# Editing a minibinder against a Micrococcales N-acetyltransferase

The surface covered by this binder was a patch of helices and loops on an N-acetyltransferase from Micrococcales, where prolines and aromatic rings lay among polar side chains. A 65-residue minibinder met it with two helices. All structures and outcomes described here were computed, and none was tested in the laboratory.

Target sequence: MDSGRATSLSEYTTERLLLRRFTADDAPFVLAVHQHPDLVRFVPSCAQRTLGEAQEWIASVIETQTPGRGWWCVVTADGVPIGAVVLKPIPPSAGHDQQDIEIGWRQHPSFTGHGYITEAAAAILTEAFGSGLTRVVAVTDPENVRSQRVCQRLGMTHLGSTHRYYDQQLELFVATAD

Starting binder: MNLDGFPEEDQGLFLFFYMLFKNFRKEKPELSDEEALKEFFEKKGEYMEDDFAEKFKEKVKELLS

Folding the sequences together gives this model.
């Protein structure tokens, strides 16, 4: 497993960014993002308090990633991690069984205002559709205006509120291949 | 590393930038710690809010002393 992941896993570049896989050295960045009040407010189950929790998250991400799926660390040209993007199966709510793929992101507020997450997520969507995926969803807290704006900038269609995912009532956005 | 007195909600961010500084520092053995910190800020300071940046500088100087 370990010897194959670096050679078979997708990495991408954009105008300003490298989208690479997480490594253990990213743990301080992962902790910084996942202890920030903005994340904890909307995704309290993902909160982290210690470097050890960040290390465990990275290990799990590495273990479960596949070509074209999982988490990418979003890095500037001068080597600074600024966020993350994920493309993965989205858990259906109880009583539902749809098999959708979701896109999501994390960004520390210190790095907002540059369009980095939109640029990174757009690249991931383009690669996903180019590889044959036809539909990607995003779900957001109704009060998470920043994430909803990212969905809008990505050209995703807002389909309103749903309870189909995560056993939660969330705003649903969809991108489709032509 | 002792982060007593540093705001809890910023400790992850501190550790992140401190790791970046330590890696930068390894590549510049000819500089003093003060010179290295100044040069580091010239290159990476744009990623830090002013209030955080001042706390970061103070804590780094404490840890290096």
């Amino acid at each position: 497993m370990d010897s194959g992941r670096a050679t078979s896993l997708s990495e991408y570049t954009t105008e300003r960014l490298l989208l690479r896989r997480f490594t253990a050295d990213d743990a301080p960045f992962v902790l910084a993002v996942h202890q920030h009040p903005d994340l904890v407010r909307f995704v309290p189950s993902c909160a982290q308090r210690t470097l050890g929790e960040a290390q465990e998250w990275i290990a799990s991400v590495i273990e479960t990633q596949t070509p074209g799926r999982g988490w990418w660390c979003v890095v500037t040209a001068d080597g600074v991690p600024i966020g993350a993007v994920v493309l993965k199966p989205i858990p259906p709510s109880a009583g539902h069984d749809q098999q959708d793929i979701e896109i999501g992101w994390r960004q520390h507020p210190s790095f907002t205002g540059h369009g980095y997450i939109t640029e990174a997520a757009a690249a991931i969507l383009t690669e996903a559709f180019g590889s044959g995926l036809t539909r990607v969803v995003a779900v957001t807290d109704p009060e998470n205006v920043r994430s909803q704006r990212v969905c809008q900038r990505l050209g995703m269609t807002h389909l309103g509120s749903t309870h189909r995912y995560y056993d939660q009532q969330l705003e649903l956005f969809v991108a489709t291949a032509d | 590393m002792n982060l007593d007195g540093f705001p809890e909600e910023d400790q992850g961010l501190f550790l992140f930038f401190y790791m970046l500084f330590k890696n930068f520092r390894k590549e510049k053995p000819e500089l003093s710690d003060e010179e290295a910190l100044k040069e580091f800020f010239e290159k990476k300071g744009e990623y830090m809010e002013d209030d955080f940046a001042e706390k970061f500088k103070e804590k780094v100087k404490e840890l290096l002393s």

In the starting model, the binder's first helix set Leu13 against target His108, Leu15 against target Leu51, and Met19 against target Pro28. Binder Phe16 lay among target Pro28, Phe29 and Pro81, and binder Gly12 made a backbone hydrogen bond to target Gln35. From the second helix, Lys44 and Tyr47 both reached target Asp78 and touched target Val80 and Phe111, respectively.

Each trial edited the binder and was compared with the working design, the best one found up to that point.

## Trial 1: Gly12→Val and Phe16→Leu

With Gly12→Val and Phe16→Leu, computed binding went down. The variant could not be placed reliably on the target, so its contacts were unknown. Valine may have crowded the close approach to target Gln35, or leucine may have covered target Pro28, Phe29 and Pro81 less well than a flat ring.

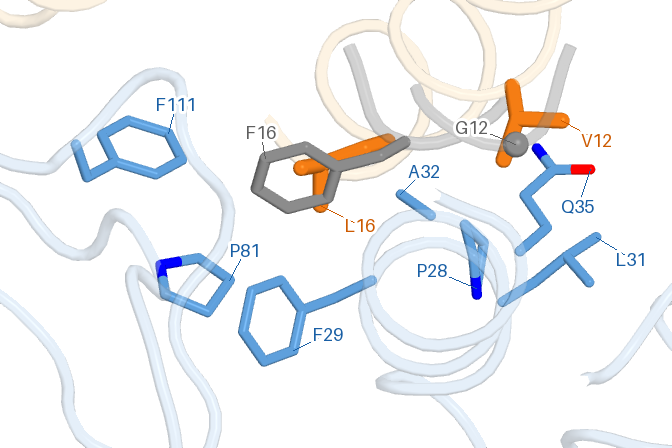
Phe16→Leu and Gly12→Val near target Pro28, Phe29, Gln35 and Pro81, with old side chains gray, new ones orange and target residues blue. Dashes in these pictures mark polar contacts in a single prediction; the description keeps to bonds found in a majority of the models.

## Trial 2: Gly12→Ser and Leu13→Tyr

Gly12→Ser with Leu13→Tyr was predicted to be strongly deleterious, and no dependable binding arrangement emerged. Both edits added bulk to the first helix, beside target Gln35 and His108. That stretch may have had little spare room, though either edit could have been responsible.

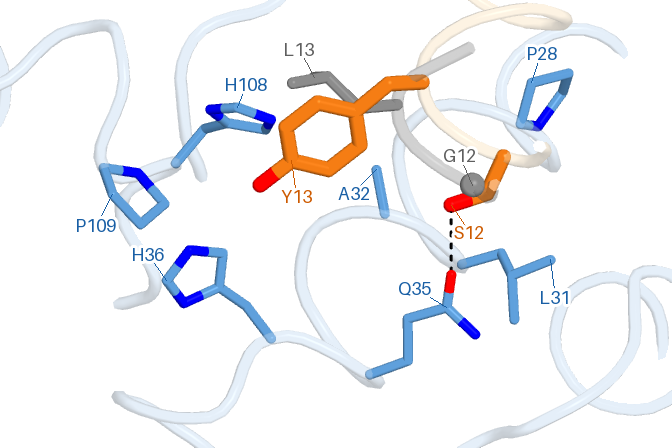
Leu13→Tyr and Gly12→Ser beside target Ala32, Gln35 and His108.

## Trial 3: Phe16→Trp and Met19→Phe

The variant carrying Phe16→Trp and Met19→Phe was far inferior by the score. Its position on the target was uncertain. The original residues, a helical turn apart, had shared target Pro28, and two larger, rigid side chains may not have fitted around it.

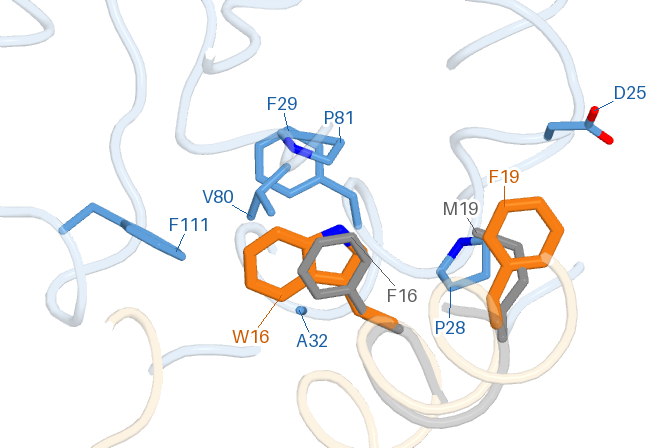
Phe16→Trp and Met19→Phe with target Asp25, Pro28, Phe29 and Pro81.

## Trial 4: Glu46→Gln and Tyr47→Lys

Glu46→Gln and Tyr47→Lys, in the second helix, were expected to hurt badly. The complex was too uncertain to read. Binder Glu46 had no consistent partner, whereas Tyr47 had hydrogen-bonded to target Asp78 and leaned on target Phe111, so losing the ring seemed the likelier cause.

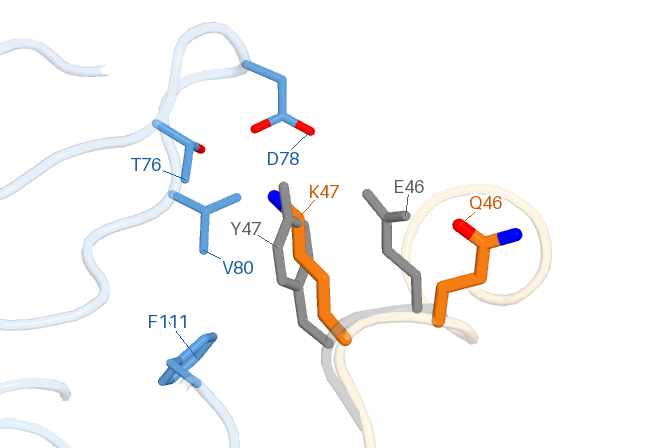
Tyr47→Lys and Glu46→Gln, with the variant laid onto the earlier design's pose, near target Asp78, Val80 and Phe111.

## Trial 5: Glu8→Leu and Tyr47→Phe

Computed binding went up with Glu8→Leu and Tyr47→Phe. Binder Glu8 had only grazed target Gln35, but Leu8 formed a backbone hydrogen bond to it, and neighboring Glu9 now rested on target Pro37. Binder Phe47 kept the contact with target Phe111 while giving up the hydrogen bond to target Asp78, which suggested that this bond was dispensable. The credit could not be divided, and both edits entered the working design.

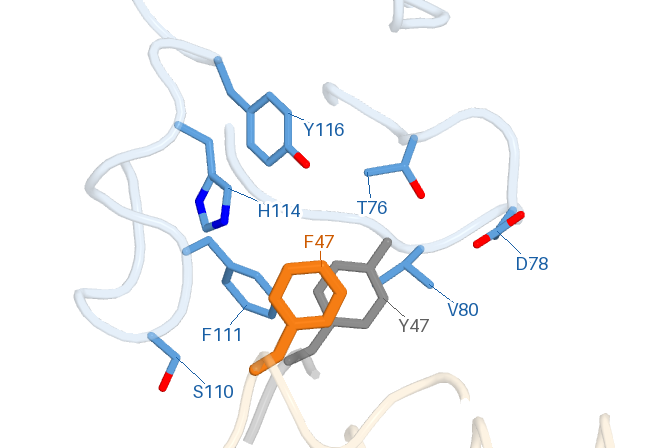
Tyr47→Phe near target Asp78, Phe111, His114 and Tyr116.

## Trial 6: Glu9→Asn and Phe47→Leu

Glu9→Asn and Phe47→Leu sent computed binding sharply down, leaving no trustworthy model of the complex. The shorter asparagine may have fallen short of target Pro37. Leucine remained hydrophobic but offered target Phe111 no aromatic face.

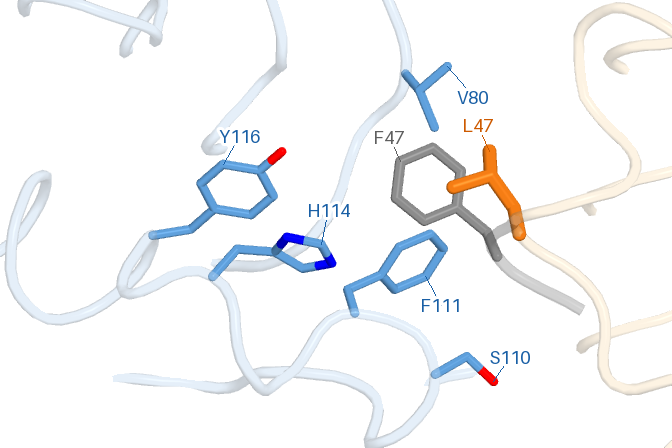
Phe47→Leu near target Phe111, His114 and Tyr116.

## Trial 7: Met19→Phe, Ala36→Leu and Phe47→Tyr

Together, Met19→Phe, Ala36→Leu and Phe47→Tyr were inferior by the score. Binder Phe19 retained target Pro28 and also touched target Asp25, while Tyr47 stayed against target Phe111 and added a hydrogen bond to target Tyr116. Binder position 36 had no lasting target contact before or after.

Elsewhere, binder Leu8 lost its backbone bond to target Gln35. That loss, or a nonpolar ring beside the charged aspartate, may have outweighed the new contacts. The working design stayed as it was.

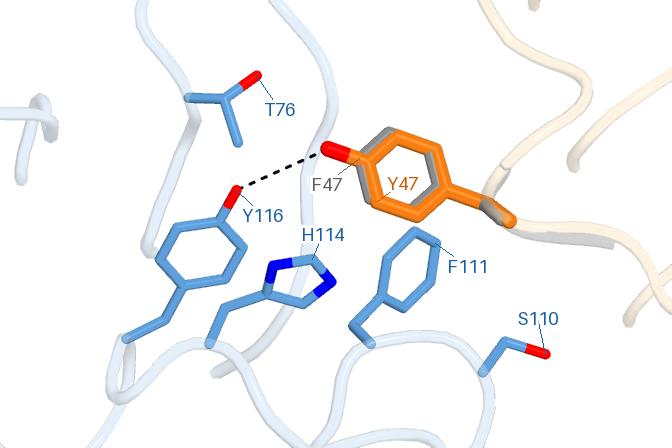
Phe47→Tyr with target Phe111, His114 and Tyr116.

## Trial 8: Glu9→Asp, Leu13→Phe and Leu15→Ala

A large predicted loss followed Glu9→Asp, Leu13→Phe and Leu15→Ala, and the binder's placement became unreliable. The edits shortened the side chain on target Pro37, enlarged the one against target Ala32 and His108, and removed most of the one on target Leu51. Any of these could have spoiled the fit of the first helix.

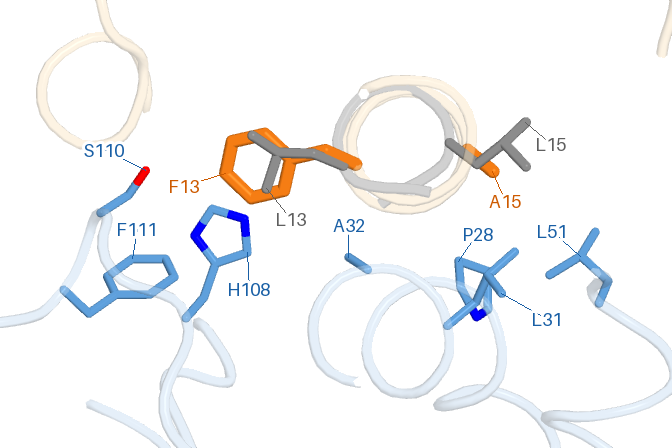
Leu13→Phe and Leu15→Ala near target Ala32, Leu51 and His108.

## Trial 9: Gln11→Asn and Leu20→Gly

Gln11→Asn with Leu20→Gly was predicted to be highly deleterious. No credible complex resulted. Binder Gln11 had merely brushed target Gln35, but Leu20 had lain against target Val80. Glycine removes such a hydrophobic contact and tends to destabilize helices, making it the more plausible culprit.

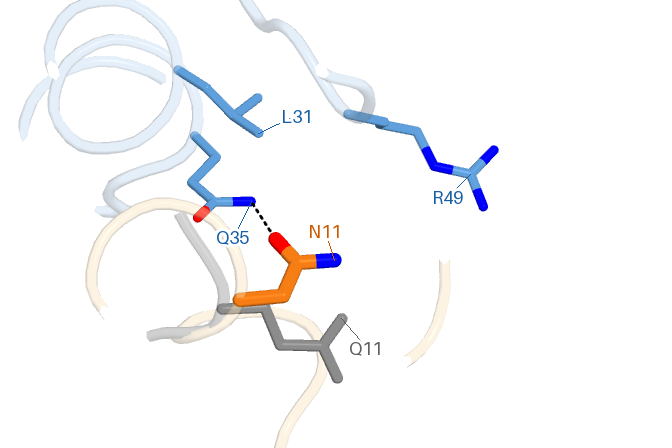
Gln11→Asn near target Leu31, Gln35 and Arg49.

## Trial 10: Phe41→Met and Phe47→Gln

The pair Phe41→Met and Phe47→Gln was expected to hurt greatly, and the binding geometry was left unresolved. Glutamine replaced the ring against target Phe111 with a flexible polar group. Binder Phe41 had no regular target contact, though it may have supported the binder's own fold.

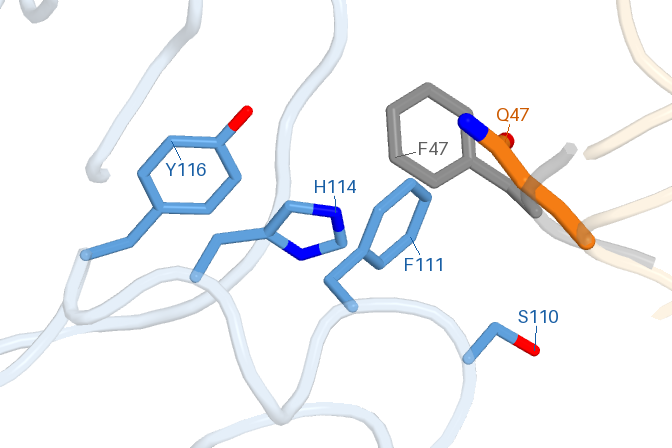
Phe47→Gln beside target Ser110, Phe111, His114 and Tyr116.

## Trial 11: Leu13→Ile and Phe16→Tyr

Despite their chemical modesty, Leu13→Ile and Phe16→Tyr made computed binding fall steeply. The variant had no convincing position on the target. Isoleucine branches nearer the backbone, which may have suited target Ala32 and His108 poorly. Tyrosine's hydroxyl may have lacked room among target Pro28, Phe29, Pro81 and Phe111.

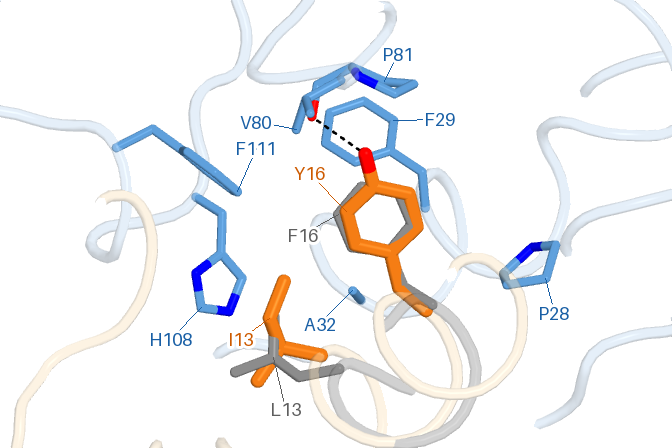
Phe16→Tyr and Leu13→Ile with target Pro28, Phe29, Pro81, His108 and Phe111.

## Trial 12: Gly5→Glu and Phe16→His

Gly5→Glu and Phe16→His were predicted to be beneficial. Binder His16 preserved phenylalanine's contacts with target Pro28, Phe29, Pro81 and Phe111, and added a hydrogen bond to the backbone of Pro81. A compact, flat ring apparently fitted here even when polar. Binder position 5, in a loop, had no stable target contact in either form, although an indirect effect remained possible. Both edits were carried forward.

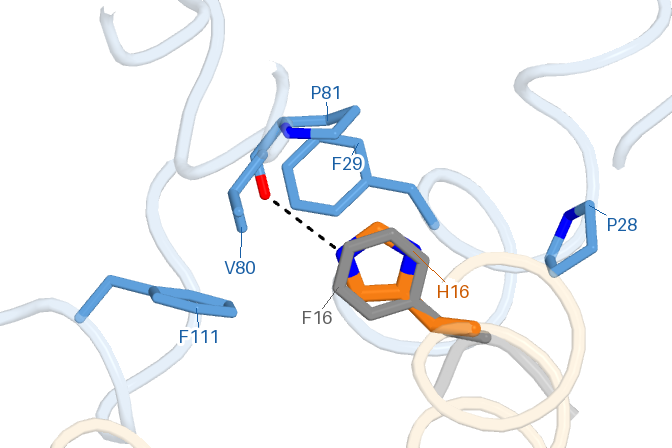
Phe16→His among target Pro28, Phe29, Pro81 and Phe111.

## Trial 13: Met19→Gln

On its own, Met19→Gln raised computed binding. Methionine had rested on target Pro28, whereas glutamine hydrogen-bonded to the backbone of target Asp25. The two side chains have similar reach, so the predicted gain plausibly came from offering an amide to a polar backbone group, something neither methionine nor phenylalanine could do. Gln19 joined the working design.

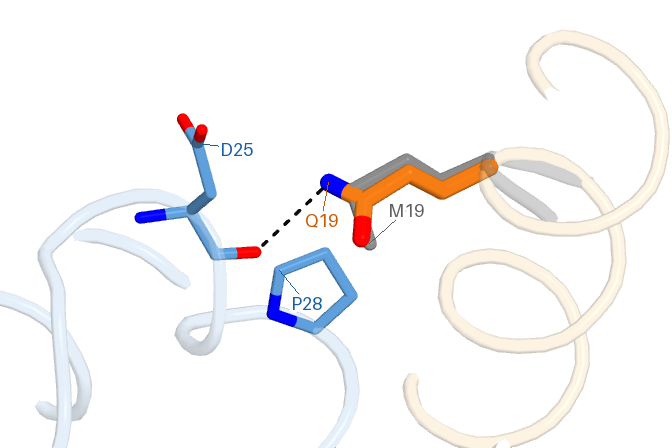
Met19→Gln beside target Asp25 and Pro28.

## Trial 14: His16→Phe, Lys44→Leu and Phe47→Tyr

The combination of His16→Phe, Lys44→Leu and Phe47→Tyr was superior by the score. Binder Phe16 kept the same neighbors but lost histidine's bond to the target Pro81 backbone. Binder Lys44, by then without its salt bridge to target Asp78, had been touching target Val80. Leucine maintained that contact with a wholly nonpolar side chain, while binder Leu20 lost touch with the valine.

Binder Tyr47 retained a backbone hydrogen bond to target Ser110 and contacts with target Phe111 and His114, and gained a hydrogen bond to target Tyr116. That bond had also appeared in the unsuccessful trial 7, so it did not guarantee improvement. No edit could be credited alone, and all were kept.

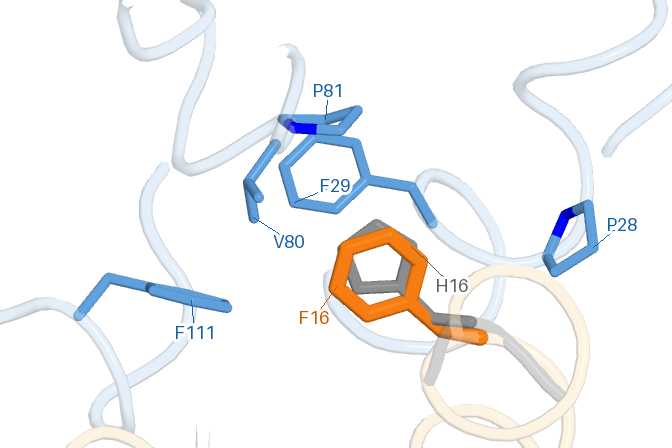
His16→Phe with target Pro28, Phe29, Pro81 and Phe111.

## Trial 15: Leu15→Trp and Tyr47→Ile

Leu15→Trp with Tyr47→Ile was expected to hurt severely, and the binder could not be located with confidence. Tryptophan may have been too bulky beside target Leu51. Isoleucine lacked both the ring that had met target Phe111 and His114 and the hydroxyl that had reached target Tyr116.

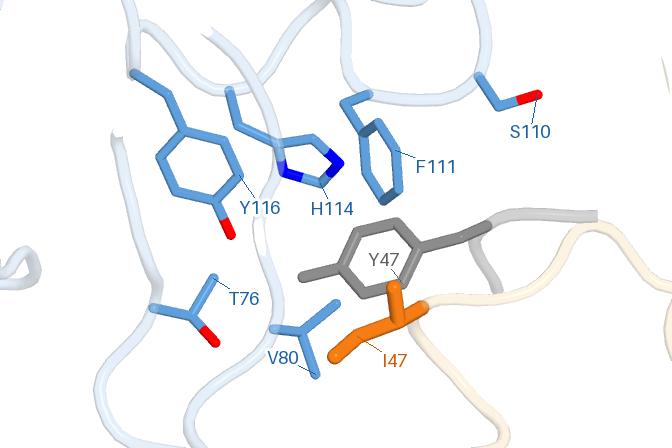
Tyr47→Ile near target Phe111, His114 and Tyr116.

## The final design

The best design overall came from trial 14. It was far superior to the start by the score, and its interface was predicted with confidence. It differed by Gly5→Glu, Glu8→Leu, Met19→Gln and Lys44→Leu, since positions 16 and 47 had returned to their original residues.

Final binder: MNLDEFPLEDQGLFLFFYQLFKNFRKEKPELSDEEALKEFFEKLGEYMEDDFAEKFKEKVKELLS

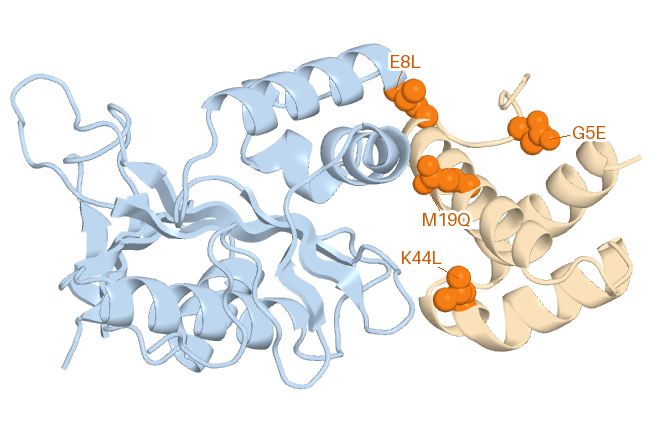
The whole final complex, with the target pale blue, the binder pale orange and side chains that differ from the start as orange spheres.

## What this target wants from a binder

The predictions favored two aromatic anchors. Binder position 16 suited phenylalanine or histidine, set among target Pro28, Phe29, Pro81 and Phe111. Position 47 suited tyrosine or phenylalanine against target Phe111 and His114, with tyrosine also reaching target Tyr116. In the final model, binder Phe17 touched target Phe111 as well.

Around these anchors, the favored design kept Gly12 close to target Gln35, Glu9 on target Pro37, Leu13 against target Ala32 and His108, and Leu15 against target Leu51. Binder Leu44 gave target Val80 a nonpolar partner. The only edit tested alone supported glutamine at position 19, which bonded to the target Asp25 backbone and, in the final model, also touched target Pro28.

The predictions disfavored variants with a nonaromatic residue at binder position 47, leucine, tyrosine or tryptophan at 16, phenylalanine at 19, or glycine at 20. The same held for those that shortened Glu9, enlarged Gly12, or replaced Leu13 or Leu15. Each of these changes came with other edits, so they were reasons for caution rather than firm rules.